# Editing a nanobody against a DUF2787 domain-containing protein

The target was a DUF2787 domain-containing protein from Aeromonadaceae.

Target sequence: MSNRDIALNWQGLSLPVSRQLAVCLTDLLNGHHPAWPQARAVTMNFRDPDYGPESGGFHPVEIRLQRQGNLWSLVYITDFSYVGMGDYAELAKEVDFDFSSQEGLVAYAHVVPLSELGEFYELWEGNFLTYLSLGVYAITVATG

Starting nanobody, numbered sequentially along its chain: EVQLVESGGGLVQAGGSLRLSCVASGITIDRRFMAWYRQPPGNERDWVATIYETFSLYADSVKGRFTVSRDNAKNTLYLQMNSLEPEDTATYYCWDARDQIWGQGTLVTVSS

All structures and binding outcomes described here came from computer predictions, not from measurements.

## 1. Tyr52 to Met and Asp99 to Arg

The first design changed the nanobody's Tyr52 to Met and Asp99 to Arg, and its predicted binding was far weaker than that of the starting design. Tyr52, in CDR2, had rested against the target's Phe120, while Asp99, in CDR3, had lain against the target's Met85. The edited nanobody could not be placed reliably on the target. Losing an aromatic partner for Phe120 may have mattered, as may putting a long, positively charged side chain beside Met85, but the two effects could not be separated.

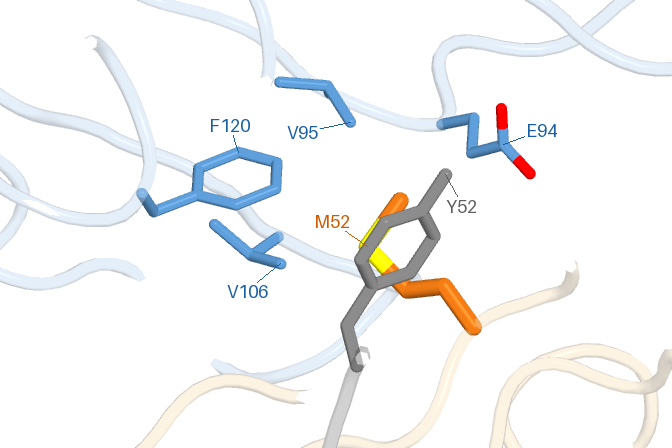
Tyr52 to Met near target Val95, Val106 and Phe120, with the old side chain in gray, the new one in orange and target residues in blue. Throughout, dashed lines are the polar contacts of just the one model drawn; the description keeps to bonds found in a majority of the models.

## 2. Arg98 to Ala

Editing Arg98 to Ala in CDR3 left predicted binding about the same. The arginine had formed a salt bridge with target Glu94, leaned on target Tyr108 and made a backbone-to-backbone hydrogen bond with target Gly84. Alanine kept only the hydrogen bond, which needs no particular side chain. The salt bridge therefore seemed to add little, perhaps because pairing charges barely repays the cost of removing their water. The starting design remained the best design so far.

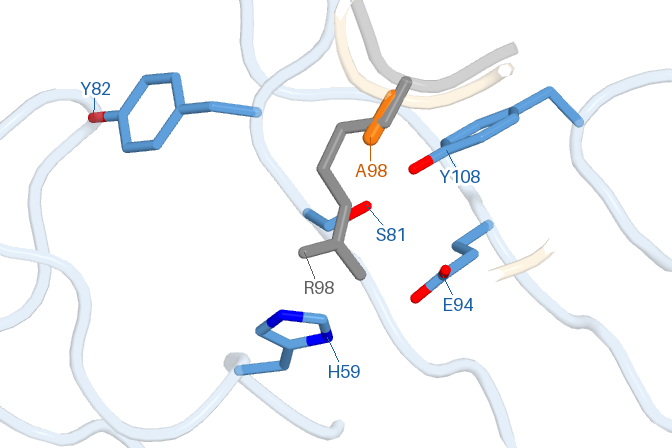
Arg98 to Ala, shown with target Tyr82, Glu94 and Tyr108.

## 3. Phe33 to Leu, Arg98 to Lys and Asp99 to Gln

With Phe33 to Leu, Arg98 to Lys and Asp99 to Gln, the design ranked far worse. Phe33, in CDR1, had nestled among the target's Glu94, Val95, Val106, Ala107 and Phe120, and the model now gave no dependable complex. Leucine is hydrophobic but lacks the broad, flat ring that had spanned this patch. Since the Arg98 side chain had proved dispensable, Phe33 was a likelier source of the loss, although neither CDR3 edit could be excluded.

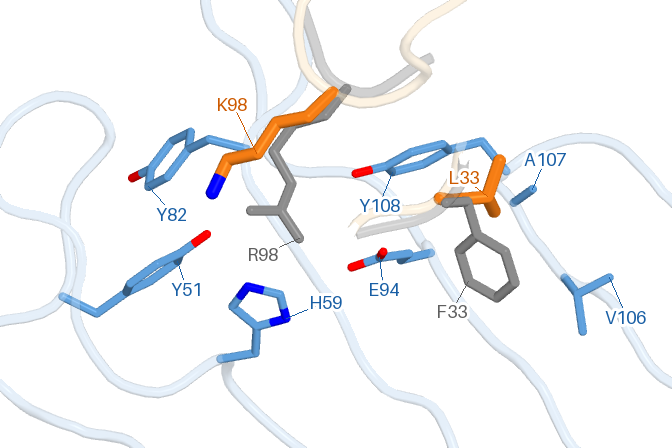
Phe33 to Leu and Arg98 to Lys, overlaid on the earlier design's pose near target Glu94, Val106, Ala107 and Tyr108.

## 4. Phe33 to Ala and Asp99 to Glu

Phe33 to Ala together with Asp99 to Glu was predicted to impair binding severely. No trustworthy pose emerged. Glutamate preserved the charge beside target Met85 and only lengthened the side chain, whereas alanine removed the entire ring that had met target Val95, Val106 and Phe120. An unfilled hydrophobic patch was the more plausible explanation, though neither edit was tested alone.

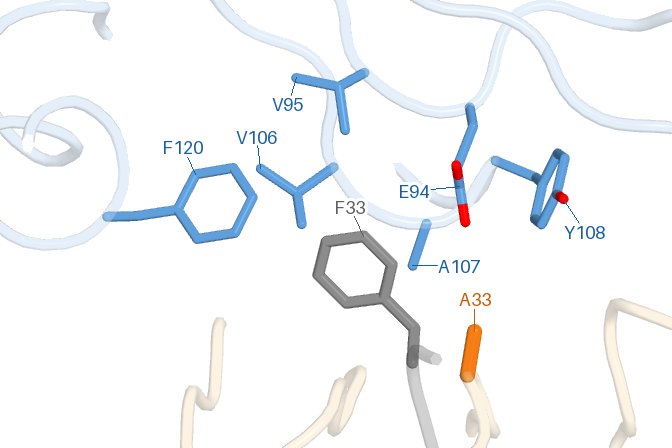
Phe33 to Ala, shown with target Glu94, Val95, Val106, Ala107 and Phe120.

## 5. Thr50 to Asp, Phe55 to Asp and Ala97 to Val

Predicted binding was much weaker after Thr50 to Asp, Phe55 to Asp and Ala97 to Val. In CDR2, Thr50 had hydrogen-bonded to target His110 and Phe55 had covered target Leu117 and Phe120. In CDR3, Ala97 had sat against target Tyr108. The new arrangement was too uncertain to interpret. Aspartate would be a poor partner for the hydrophobic helical surface near position 55, and a branched valine might have crowded Tyr108.

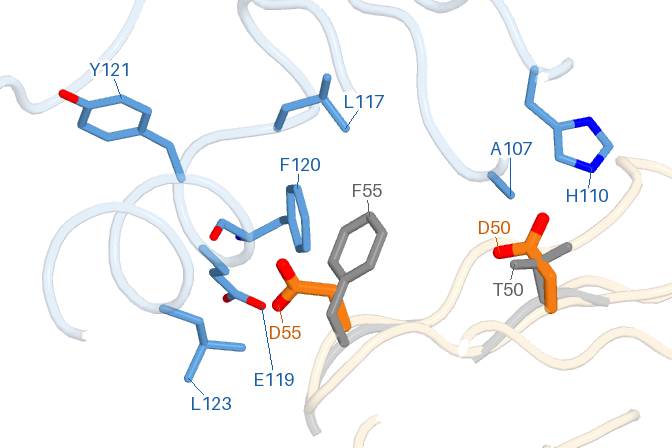
Phe55 to Asp and Thr50 to Asp, superimposed on the earlier design's pose beside target His110, Leu117, Glu119 and Phe120.

## 6. Tyr52 to Glu, Phe55 to Asp and Leu57 to Glu

A design carrying Tyr52 to Glu, Phe55 to Asp and Leu57 to Glu also ranked far worse. These CDR2 edits removed the rings around target Phe120, along with a leucine that had grazed target Val106 and Val112, and no credible complex was found. The clustered carboxylates would be costly to bury and might have repelled the target's nearby Glu119. The starting design was still the best design so far.

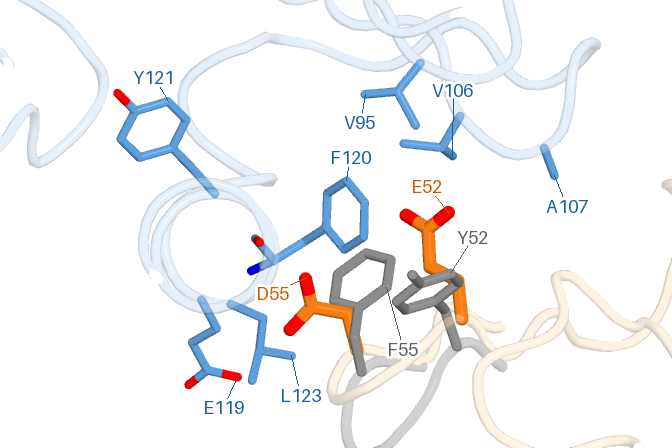
Phe55 to Asp and Tyr52 to Glu, placed on the earlier design's pose near target Val106, Glu119, Phe120 and Leu123.

## 7. Arg31 to Phe, Tyr52 to Trp and Phe55 to Trp

The combination of Arg31 to Phe, Tyr52 to Trp and Phe55 to Trp was predicted to improve binding. Trp52 kept the contact with target Phe120 and reached target Leu123. Trp55 retained target Leu117 and Phe120 while extending to target Val106. In CDR1, a faint contact between Arg31 and target Tyr131 gave way to an equally faint one between Phe31 and target Asn127.

The larger indole rings probably covered more hydrophobic surface, although no single edit could be credited. All three were carried forward in the new best design so far.

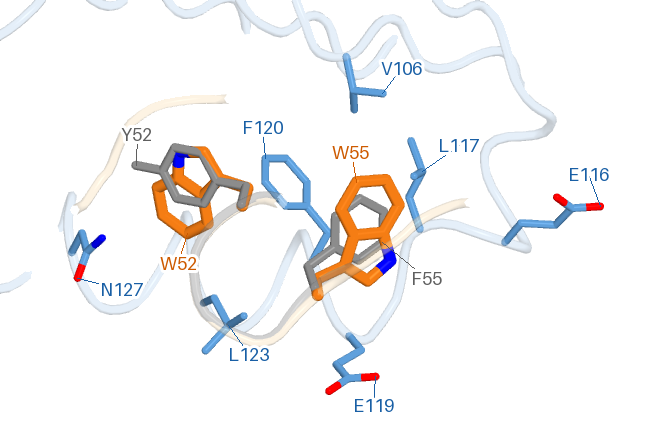
Phe55 to Trp and Tyr52 to Trp, shown with target Val106, Leu117, Phe120 and Leu123.

## 8. Trp55 to Tyr, Leu57 to Gly and Arg98 to Leu

Trp55 to Tyr, Leu57 to Gly and Arg98 to Leu made predicted binding far weaker than in design 7. Before the edits, Trp55 had spanned target Val106, Leu117 and Phe120, Leu57 had brushed target His110 and Val112, and Arg98 had paired with target Glu94. Afterwards the nanobody's position was unresolved. Tyrosine offered a smaller ring with a polar hydroxyl, and glycine may have loosened CDR2, but the contacts did not identify a cause.

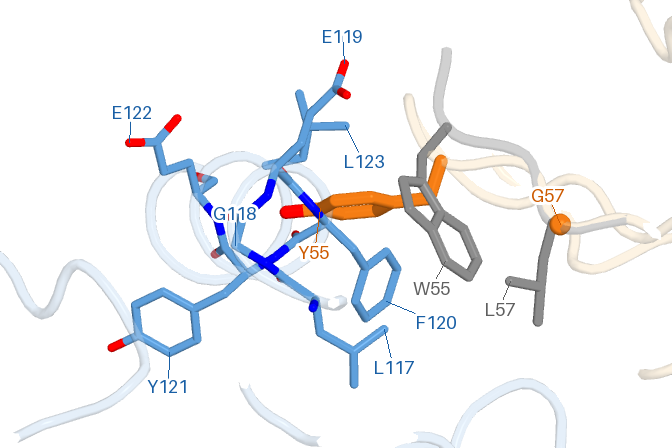
Trp55 to Tyr and Leu57 to Gly, overlaid on the earlier design's pose near target Leu117, Glu119, Phe120 and Leu123.

## 9. Phe33 to Trp, Trp52 to Tyr and Arg98 to Leu

The design with Phe33 to Trp, Trp52 to Tyr and Arg98 to Leu ranked worse. Trp33 gained a hydrogen bond to target Glu94 but lost target Val95, and Tyr52 no longer reached target Leu123. Leu98 met target Val83, giving up both the Glu94 salt bridge and the backbone bond to target Gly84.

Elsewhere, the nanobody's Gln100 and Ile101 lost their respective contacts with target Val83 and Met85, while its Leu57 settled against target Val112. This pattern suggested that CDR3 had shifted, and that the new contacts did not make up for those lost. Design 7 was retained.

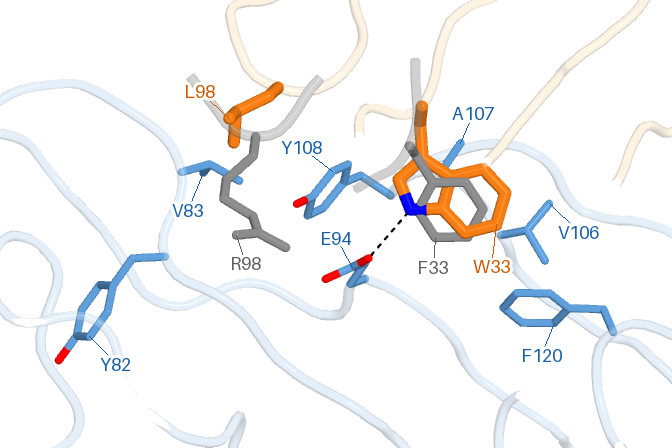
Phe33 to Trp and Arg98 to Leu, shown with target Val83, Glu94, Val106 and Phe120.

## 10. Asp99 to Leu

On its own, Asp99 to Leu gave stronger predicted binding. In design 7 the aspartate had only skimmed the target's loop residues Gly84 and Met85, whereas leucine lay firmly against Met85. A nonpolar side chain probably suited the methionine better than a carboxylate, which favors water. The gain came despite the loss of the hydrogen bond between the nanobody's Thr50 and target His110. Leu99 was kept, making this the best design so far.

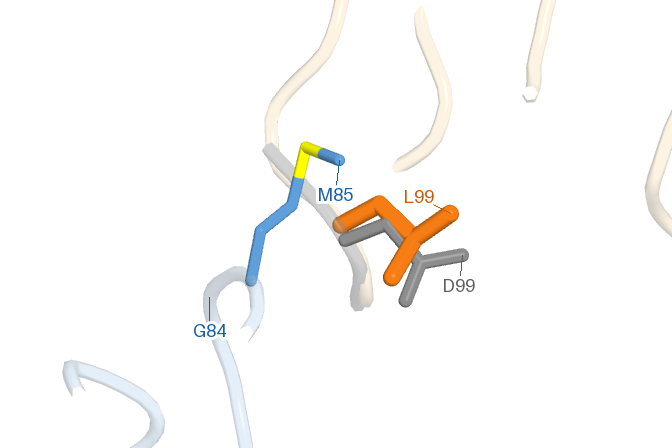
Asp99 to Leu beside target Gly84 and Met85.

## 11. Trp55 to Phe and Arg98 to Gln

Relative to design 10, Trp55 to Phe with Arg98 to Gln was predicted to impair binding. Trp55 had by then been touching target Val106, Leu117, Glu119 and Phe120, of which phenylalanine kept only Leu117 and Phe120. Gln98 preserved the backbone bond to target Gly84 without the salt bridge, and the nanobody's Thr50 regained its bond to target His110. Because losing that salt bridge had cost little in design 2, the smaller ring at position 55 seemed the likelier cause.

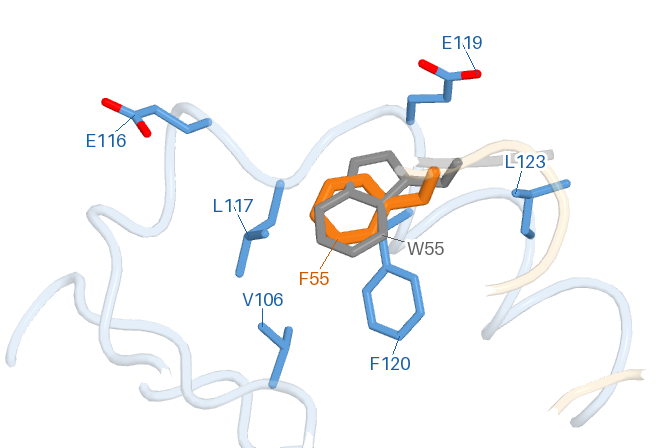
Trp55 to Phe, shown with target Val106, Leu117, Glu119 and Phe120.

## 12. Leu57 to Arg and Ile101 to Leu

Predicted binding was weaker with Leu57 to Arg and Ile101 to Leu. Arg57 kept a marginal contact with target Val112 and approached target Glu116 without forming a salt bridge. Leu101, in CDR3, met target Met85 just as isoleucine had. The nanobody's Phe31 moved closer to target Asn127, but its Trp55 lost target Val106. The arginine may have disturbed the seating of CDR2, though these small changes did not clearly explain the result.

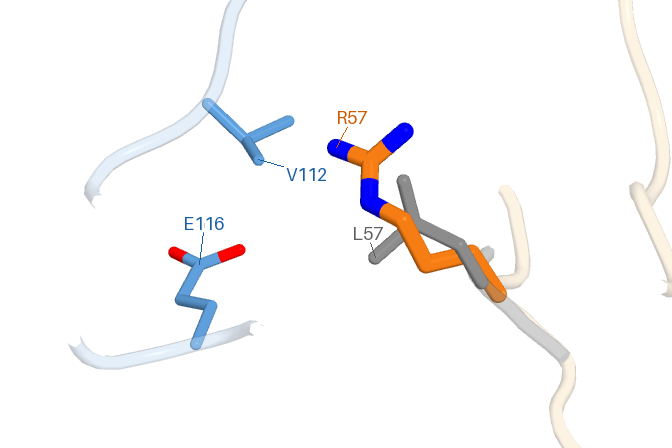
Leu57 to Arg near target Val112 and Glu116.

## 13. Phe33 to Gly, Ala97 to Val and Arg98 to Lys

Introducing Phe33 to Gly, Ala97 to Val and Arg98 to Lys produced a design that ranked far worse. It could not be modelled on the target with any certainty. Lysine kept the positive charge near target Glu94, but glycine left nothing to fill the patch around target Val95 and Val106, and valine added bulk beside target Tyr108. The result fitted a need for a ring at position 33 without isolating it. Design 10 remained the best design so far.

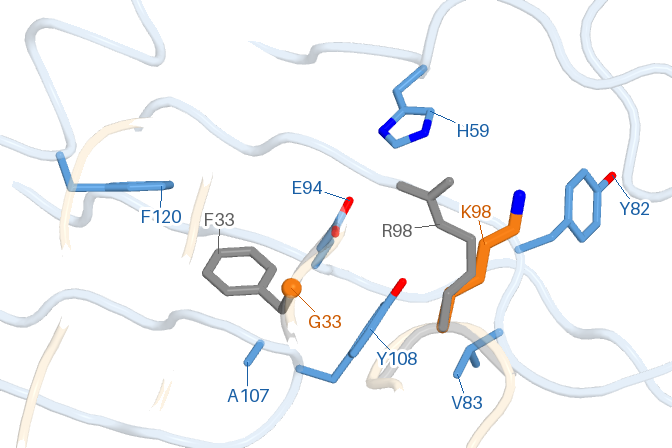
Arg98 to Lys and Phe33 to Gly, superimposed on the earlier design's pose near target Glu94, Ala107, Tyr108 and Phe120.

## 14. Ser56 to Ala and Arg98 to Ala

Ser56 to Ala and Arg98 to Ala were together predicted to improve binding. Position 56, in CDR2, had no consistent target contact before or after, and Ala98 again kept the backbone bond to target Gly84 while losing the Glu94 salt bridge. The gains appeared elsewhere: the nanobody's Phe31 rested against target Asn127, and its Thr50 both touched and hydrogen-bonded to target His110.

The edits may have let the loops settle more closely. Arg98 to Ala had been neutral in the starting design, so the benefit could have come from Ala56, the changed surroundings or both. The two edits were carried forward.

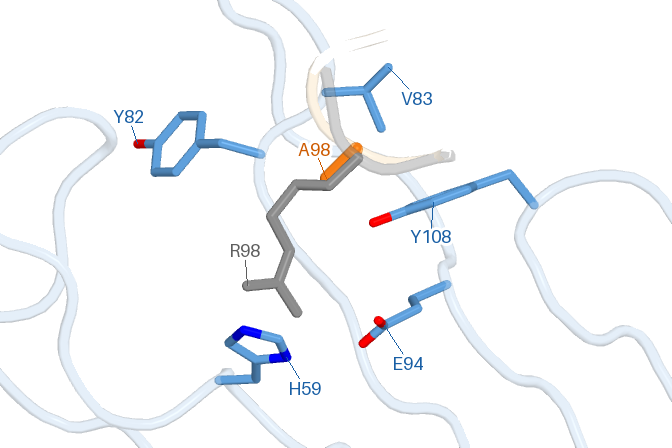
Arg98 to Ala, shown with target Tyr82, Val83, Glu94 and Tyr108.

## 15. Trp52 to Tyr, Trp55 to Ser and Leu99 to Arg

Against design 14, Trp52 to Tyr, Trp55 to Ser and Leu99 to Arg left predicted binding far weaker. Trp52 had contacted target Phe120, Leu123 and Trp124, Trp55 had stretched from target Val106 to Phe120, and Leu99 had adjoined target Met85. No reliable pose remained. Shrinking both tryptophans and restoring a charge at position 99 probably removed too much hydrophobic contact at once.

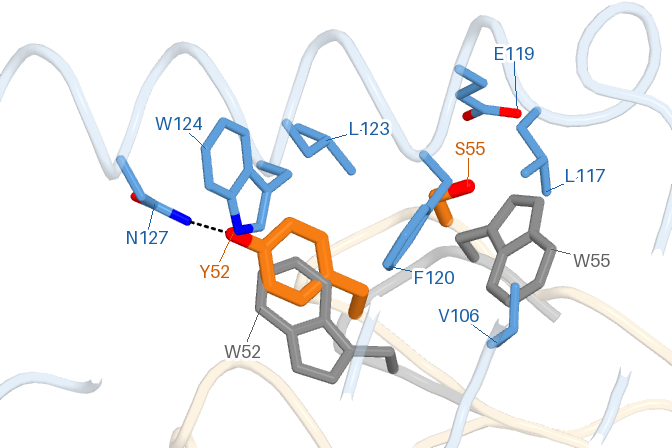
Trp55 to Ser and Trp52 to Tyr, shown with target Val106, Leu117, Phe120, Leu123 and Trp124.

## What the predictions favored

Design 14 was the best overall, ranking far better than the start with a confidently predicted interface. It carried Arg31 to Phe, Tyr52 to Trp, Phe55 to Trp, Ser56 to Ala, Arg98 to Ala and Asp99 to Leu.

Final sequence: EVQLVESGGGLVQAGGSLRLSCVASGITIDFRFMAWYRQPPGNERDWVATIWETWALYADSVKGRFTVSRDNAKNTLYLQMNSLEPEDTATYYCWDAALQIWGQGTLVTVSS

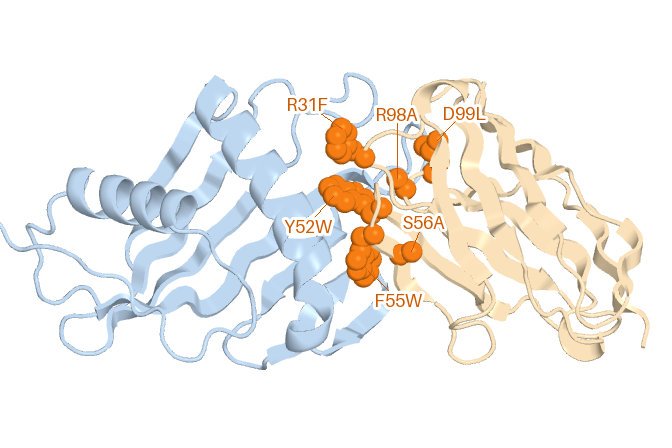
The whole final complex, with the target in pale blue, the nanobody in pale orange and side chains that differ from the start as orange spheres.

The predictions favored aromatic side chains around the target's Phe120. The nanobody's Phe33 linked this helical residue to the strand residues Val95 and Val106, while tryptophans at positions 52 and 55 extended coverage to target Leu117, Leu123 and Trp124. At the edge, Phe31 met target Asn127.

In CDR3, they favored a hydrophobic residue at position 99 against target Met85, the only improvement traced to a single edit. Alanine sufficed at position 98, where the backbone bonded to target Gly84 and the salt bridge appeared unnecessary. Ala97 against target Tyr108 and Gln100 against target Val83 supported this region, and the nanobody's Trp47, Thr50 and Leu57 surrounded target His110.

The changes to avoid, on these predictions, were replacing Phe33, shrinking the rings at positions 52 and 55, adding charge to the target-facing side of CDR2, enlarging Ala97 and placing a charge at position 99. Most were tested only in combination, so the overall preference for broad hydrophobic contact was better supported than the verdict on any one of them.